Engineer: The target is a dipteran coiled-coil-helix-coiled-coil-helix domain-containing protein 7, possibly a single domain of it: MSVLQEQKMTYQCLSKNDYDREKCEAFFDNYNNCKEFWGNLYRERRRQRIRPYMPEGEEREKIRKEYIERMKNRPDA

The starting binder is an antibody Fv: VH: EVQLQQPGPVLVKPGPSVKISCKASGFTFTDYEMHWVKQSHGKSLEWIGLVYPDTGAAYYNQQFKGKATLTVDTSSSTAYMDLNSLTSEDSAVYYCTRPDEEHFGFGVWGTGTTVTVSS VL: QIVLTQSPALMAASPGEKVTITCSVSSSIADFLLHWYQQKSETSPKPWIYGASNLASGVPVRFSGSGSGTSYSLTISSMEAEDAATYYCQQILQLPMTFGGGTKLEIK

Where do they meet?

Analyst: Every structure and outcome here is computed; none is measured. Numbering runs sequentially along each chain, with no antibody scheme. The light chain covers a helical surface including target Tyr11, Leu14, Phe28 and Tyr31, with a salt bridge to Lys35. The heavy chain reaches target Lys8, Tyr11 and Ser15, and both chains meet the target loop carrying Asp18 and Tyr19.

Engineer: The first candidate combines heavy H103R and F104Y in CDR-H3. His103 lies against target Tyr11, and Phe104 against Tyr11, Gln12 and Ser15. What happens?

Analyst: It ranks higher and becomes the working design. Arg103 reaches target Leu4, while Tyr104 rests on Lys8 and Tyr11. The longer arginine may extend coverage along the helix while tyrosine preserves an aromatic contact, but neither mutation can be credited separately.

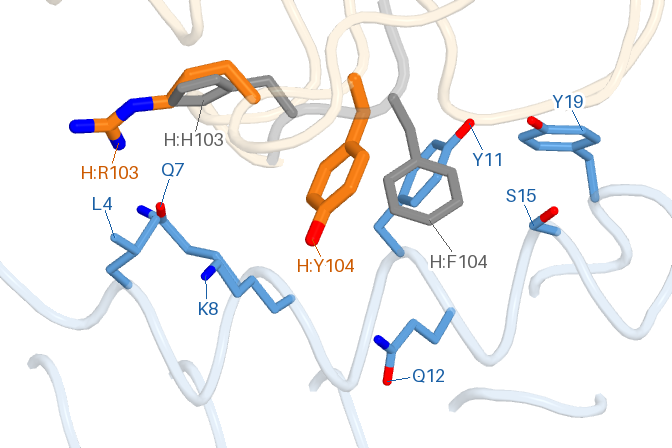
Heavy H103R and F104Y near target Leu4, Lys8 and Tyr11, with old side chains gray, new ones orange and target residues blue. Here and below, any dashes link polar atoms that lie close in one sampled model; the text counts only contacts that most of the models share.

Engineer: In CDR-L1, light Phe32 touches target Gln7, Thr10 and Tyr31. What about F32W?

Analyst: That is predicted to be neutral, so Phe32 stays. Tryptophan keeps those partners and adds target Tyr11, but light Ile92 loses Tyr11 and heavy Glu102 loses its salt bridge to Lys8. A larger ring seems to fit, with gains and losses cancelling.

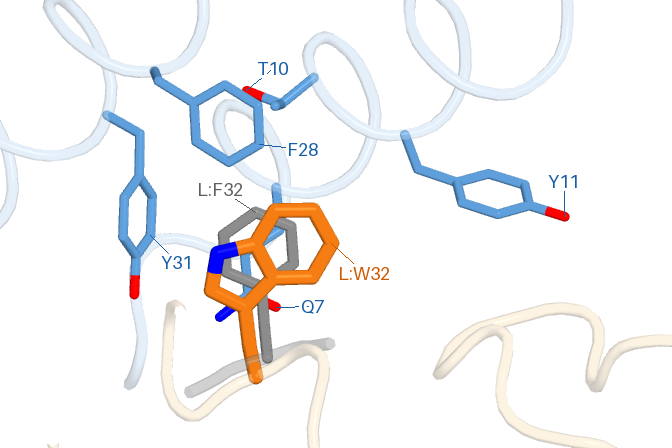
Light F32W among target Gln7, Thr10, Tyr11, Phe28 and Tyr31.

Engineer: Light Ala30 meets target Phe28, and light Leu95, in CDR-L3, meets Tyr19. How do A30S and L95V fare together?

Analyst: They rank about level with the working design and are not kept. Ser30 only grazes target Phe28 and Tyr31, while Val95 still contacts Tyr19. The heavy chain gains contacts with the target loop as light Leu33 loses Leu14, which may amount to an even trade.

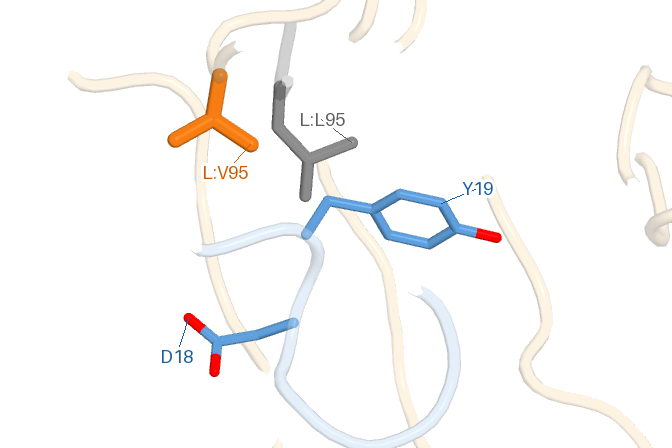
Light L95V beside target Asp18 and Tyr19.

Engineer: Light Leu33 sits against target Leu14 and Phe28. What does L33I do?

Analyst: The ranking hardly moves, and leucine remains. Ile33 just brushes target Tyr11 and Leu14, while heavy Tyr52 picks up Asp18. Isoleucine branches nearer the backbone and seems to reach this hydrophobic patch less well, though without an evident cost in this background.

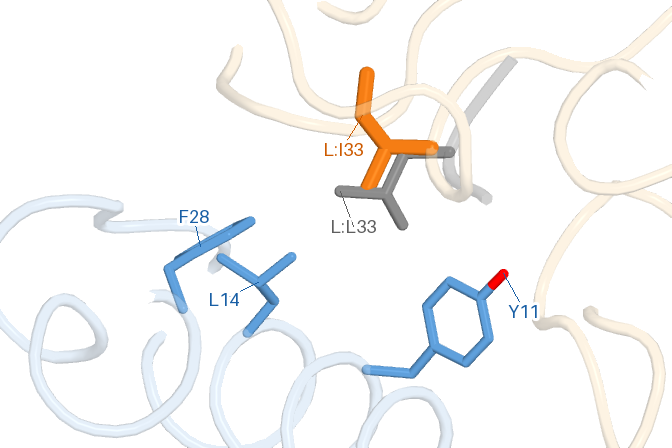
Light L33I near target Tyr11, Leu14 and Phe28.

Engineer: And L33R, replacing that same leucine against target Leu14 and Phe28?

Analyst: It is predicted to bind far more weakly and is dropped. No reliable binding pose emerges, so there are no new contacts to interpret. A long, charged side chain is probably hard to accommodate against such a nonpolar surface.

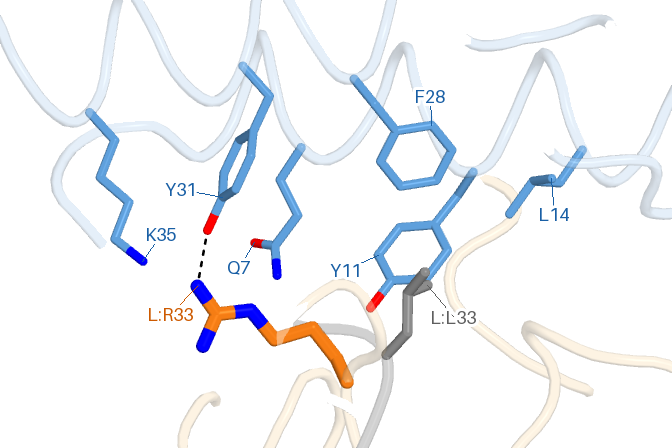
Light L33R with target residues including Tyr11, Leu14 and Phe28.

Engineer: Next are light A30W and Q94Y together. Ala30 contacts target Phe28, while Gln94 skims Tyr19 and Arg21.

Analyst: The pair underperforms badly in silico and is discarded. Trp30 spreads across target Thr10, Leu14, Arg21, Cys24, Glu25 and Phe28, and Tyr94 lies against Arg21 and hydrogen-bonds to it. Those added contacts do not explain the decline. The bulk might disturb the fit, but this candidate cannot assign blame.

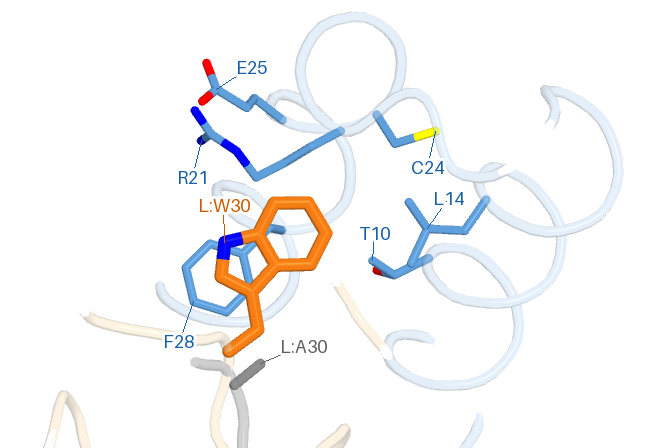
Light A30W near target Thr10, Leu14, Arg21, Cys24, Glu25 and Phe28.

Engineer: What about light F32S, where phenylalanine touches target Gln7, Thr10 and Tyr31?

Analyst: It ranks far lower, and the complex cannot be placed with confidence. Phe32 is retained. Since tryptophan is tolerated, the likely requirement is a broad ring covering the helical surface, which a small, polar serine cannot supply.

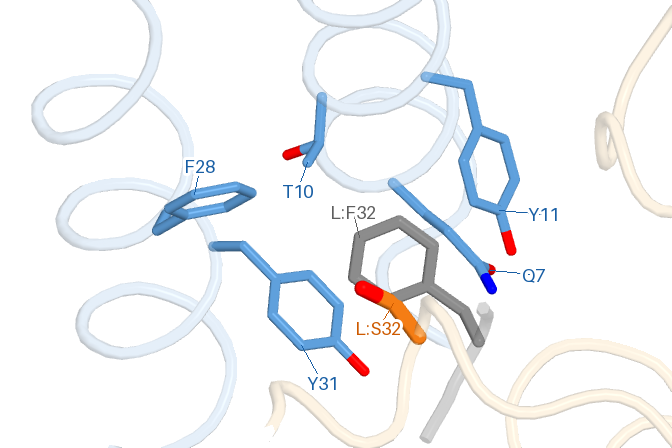
Light F32S with target Gln7, Thr10, Tyr11, Phe28 and Tyr31.

Engineer: In CDR-H2, heavy Tyr52 hydrogen-bonds to the backbone of target Ser15. How does Y52R compare?

Analyst: It is predicted to bind more tightly and joins the working design. Arg52 keeps that hydrogen bond and adds a salt bridge to target Asp18. Its positively charged end can serve both partners, which plausibly outweighs heavy Leu50 losing Tyr19 and heavy Glu102 losing its bridge to Lys8.

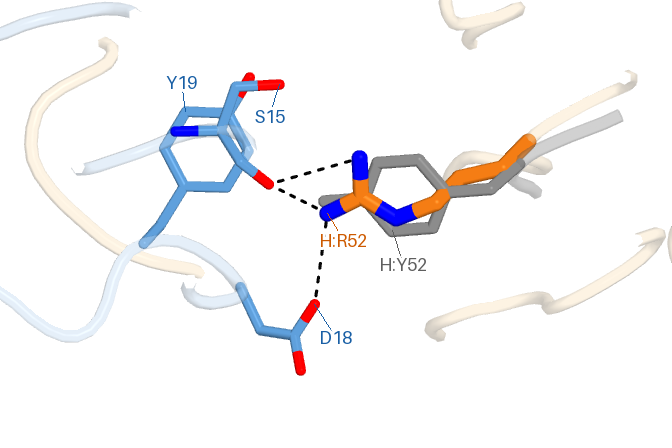
Heavy Y52R beside target Ser15, Asp18 and Tyr19.

Engineer: Heavy Tyr59 rests against target Asp18 and hydrogen-bonds to it. What comes of Y59K?

Analyst: The prediction is essentially unchanged, so Tyr59 stays. Lys59 maintains the contact and exchanges the hydrogen bond for a salt bridge. With heavy Arg52 already paired to target Asp18, another positive charge may add little.

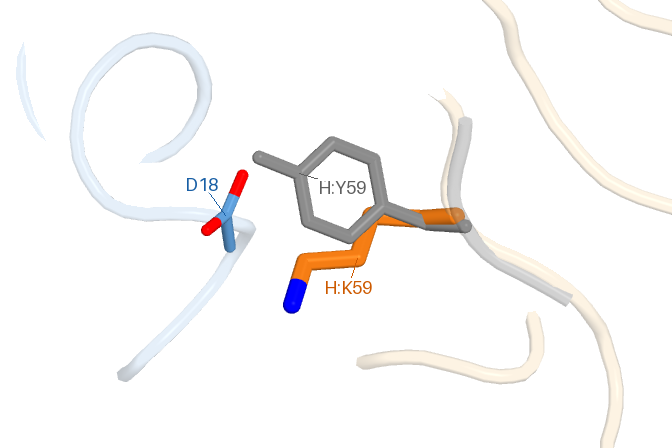
Heavy Y59K next to target Asp18.

Engineer: Now light Q94Y by itself, where glutamine has only a glancing contact with target Tyr19?

Analyst: This mutation is predicted to be deleterious and is left out. Tyr94 leans on target Arg21, a contact that gives no clear reason for the loss. Tyrosine may also contribute to the earlier decline with light A30W, although the backgrounds differ.

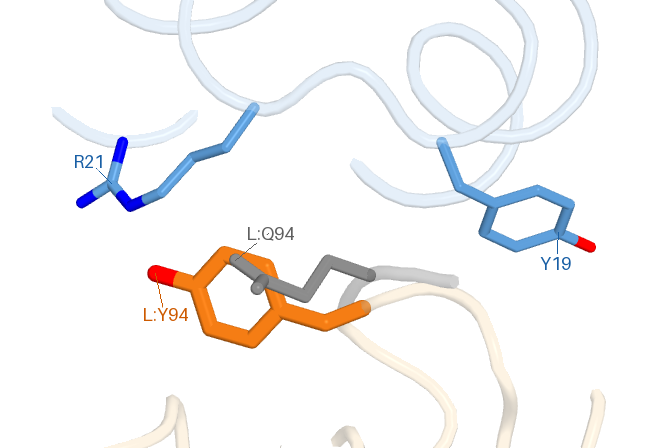
Light Q94Y near target Tyr19 and Arg21.

Engineer: Light L33I comes up again, now alongside heavy Arg52. Leu33 still contacts target Leu14 and Phe28.

Analyst: This time it ranks lower, and Leu33 is kept. Ile33 makes no consistent target contact, although heavy Glu102 regains its bridge to Lys8 and heavy Arg103 hydrogen-bonds to Gln7. Isoleucine appears to fill the patch poorly in both backgrounds, with a cost in only one. Tolerance of a mutation can depend on the rest of the design.

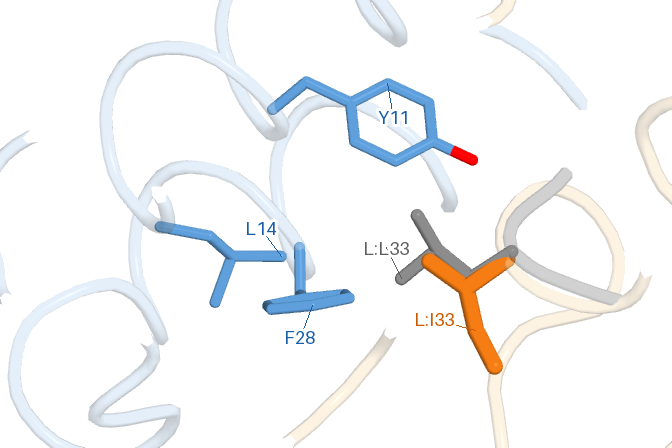
Light L33I with target Tyr11, Leu14 and Phe28.

Engineer: Heavy Tyr104 contacts target Lys8 and Tyr11, and light Leu95 contacts Tyr19. What if heavy Y104K is combined with light L95I?

Analyst: That candidate underperforms in silico, so neither mutation carries forward. Lys104 touches only target Tyr11, while Ile95 keeps Tyr19. Trading a ring for a positive charge near target Lys8 could be the problem, but the two mutations are not separated.

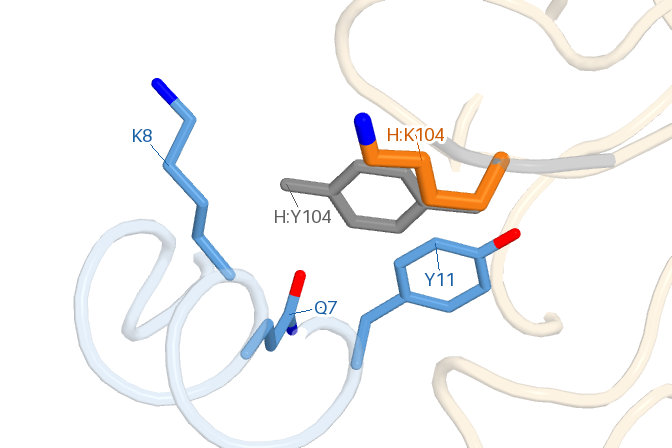
Heavy Y104K near target Gln7, Lys8 and Tyr11.

Engineer: Light Phe32 now touches target Gln7, Thr10, Phe28 and Tyr31. How does F32V do?

Analyst: Predicted binding is much weaker, and phenylalanine stays. Val32 contacts target Gln7, Tyr11 and Tyr31 and gains a backbone hydrogen bond with Tyr11, but misses Thr10 and Phe28. Light Ala30 also loses Phe28, and light Ile92 loses Tyr11. Taken with serine and tryptophan, this suggests that the position needs aromatic bulk as well as hydrophobicity.

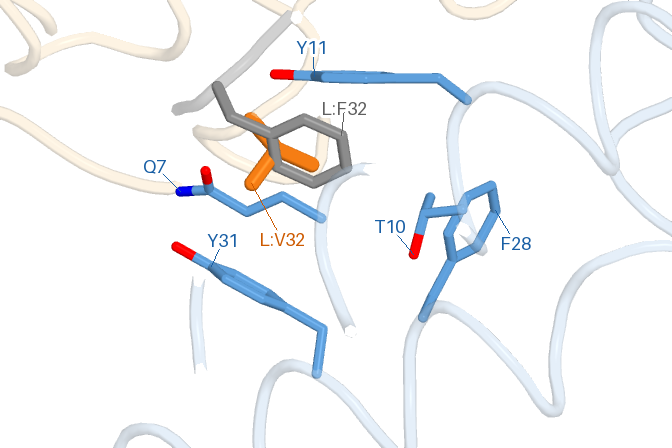
Light F32V among target Gln7, Thr10, Tyr11, Phe28 and Tyr31.

Engineer: Consider light D31M with light L95W. Asp31 hydrogen-bonds to target Tyr31 and forms a salt bridge with Lys35, while Leu95 lies against Tyr19.

Analyst: Together they are predicted to be strongly deleterious and are set aside. Met31 loses both polar interactions and only grazes those partners. Trp95 contacts target Asp18 and Tyr19, while heavy Glu33 loses its packing against Tyr19 and heavy Tyr59 its hydrogen bond to Asp18. The missing charge pair, crowding at the loop, or both could be responsible.

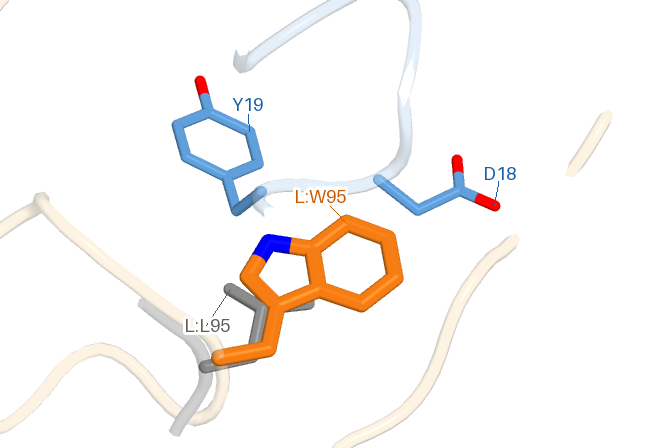
Light L95W beside target Asp18 and Tyr19.

Engineer: Heavy Arg103 now makes only slight contact with target Leu4 and Gln7. What is the effect of R103N?

Analyst: It ranks lower, leaving arginine in place. Asn103 settles against target Tyr11, and Lys8 gains contact with heavy Glu102 while losing heavy Tyr104. Arginine may help position CDR-H3, since its own faint contacts hardly explain the preference.

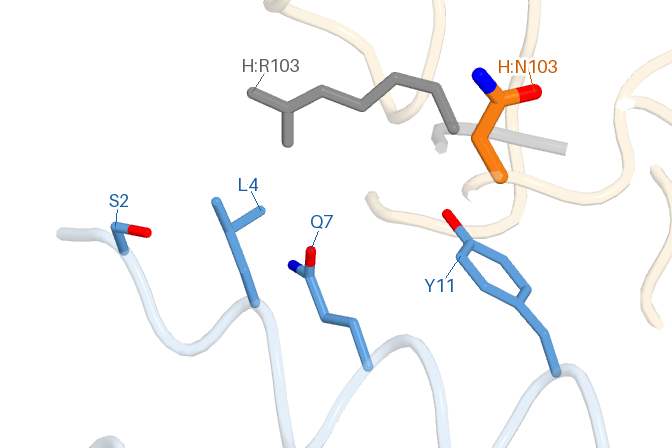
Heavy R103N near target Ser2, Leu4, Gln7 and Tyr11.

Engineer: Heavy Thr55, in CDR-H2, has no persistent contact with the target. What about T55V?

Analyst: It is predicted to be neutral and is not adopted. Val55 also stays clear of the target, so replacing a hydroxyl with a methyl probably changes little at the interface.

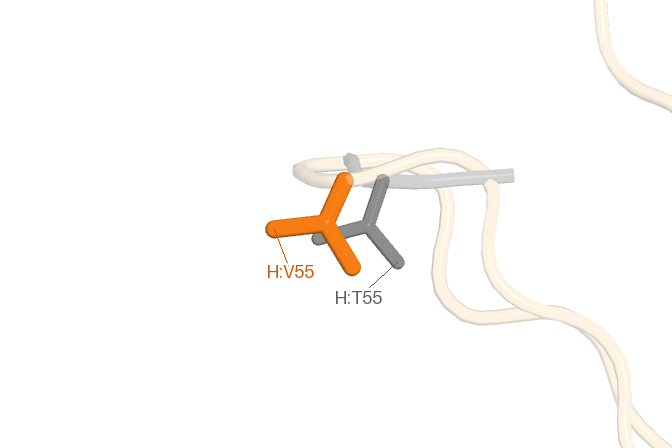
Heavy T55V, with no target residue close enough to be drawn.

Engineer: Which design comes out best overall?

Analyst: The one carrying heavy Y52R, H103R and F104Y, with the light chain unchanged. It ranks far higher than the start, and its predicted interface is moderately confident. Its sequence is: VH: EVQLQQPGPVLVKPGPSVKISCKASGFTFTDYEMHWVKQSHGKSLEWIGLVRPDTGAAYYNQQFKGKATLTVDTSSSTAYMDLNSLTSEDSAVYYCTRPDEERYGFGVWGTGTTVTVSS VL: QIVLTQSPALMAASPGEKVTITCSVSSSIADFLLHWYQQKSETSPKPWIYGASNLASGVPVRFSGSGSGTSYSLTISSMEAEDAATYYCQQILQLPMTFGGGTKLEIK

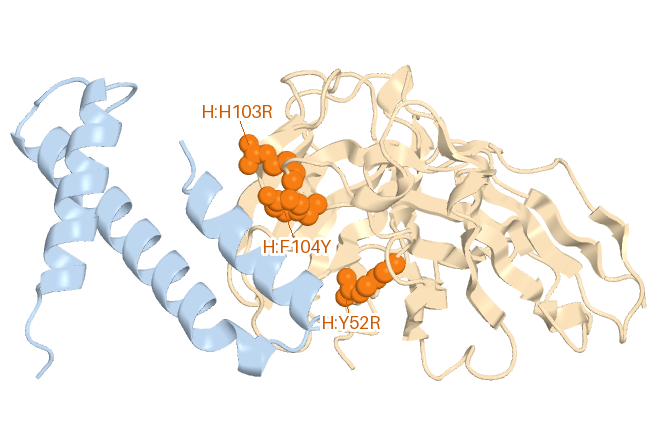
The final complex, with the target pale blue, the binder pale orange and side chains that differ from the start as orange spheres.

Engineer: What does this target want from a binder?

Analyst: On the helices, the predictions favor a large aromatic at light 32 and leucine at light 33, against target Leu14 and Phe28. Light Ile92 and Leu93 extend that coverage to target Tyr11 and Phe28, and light Asp31 pairs with Lys35, though their individual contributions are untested. In CDR-H3, the favored combination is heavy Arg103 with Tyr104, whose ring lies against target Lys8 and Tyr11.

Around the loop, the predictions favor heavy Arg52, linking the target's Ser15 backbone and Asp18, with either tyrosine or lysine at heavy 59. Heavy Glu33 hydrogen-bonds to target Ser15 and Tyr19, and light Leu95 and Met97 give Tyr19 nonpolar neighbours.

They disfavor small side chains at light 32, arginine and sometimes isoleucine at light 33, tyrosine at light 94 and asparagine at heavy 103. Tryptophan at light 30 or 95, methionine at light 31 and lysine at heavy 104 are suspect, but appear only in paired mutations. Added bulk and extra contacts alone do not reliably improve predicted binding.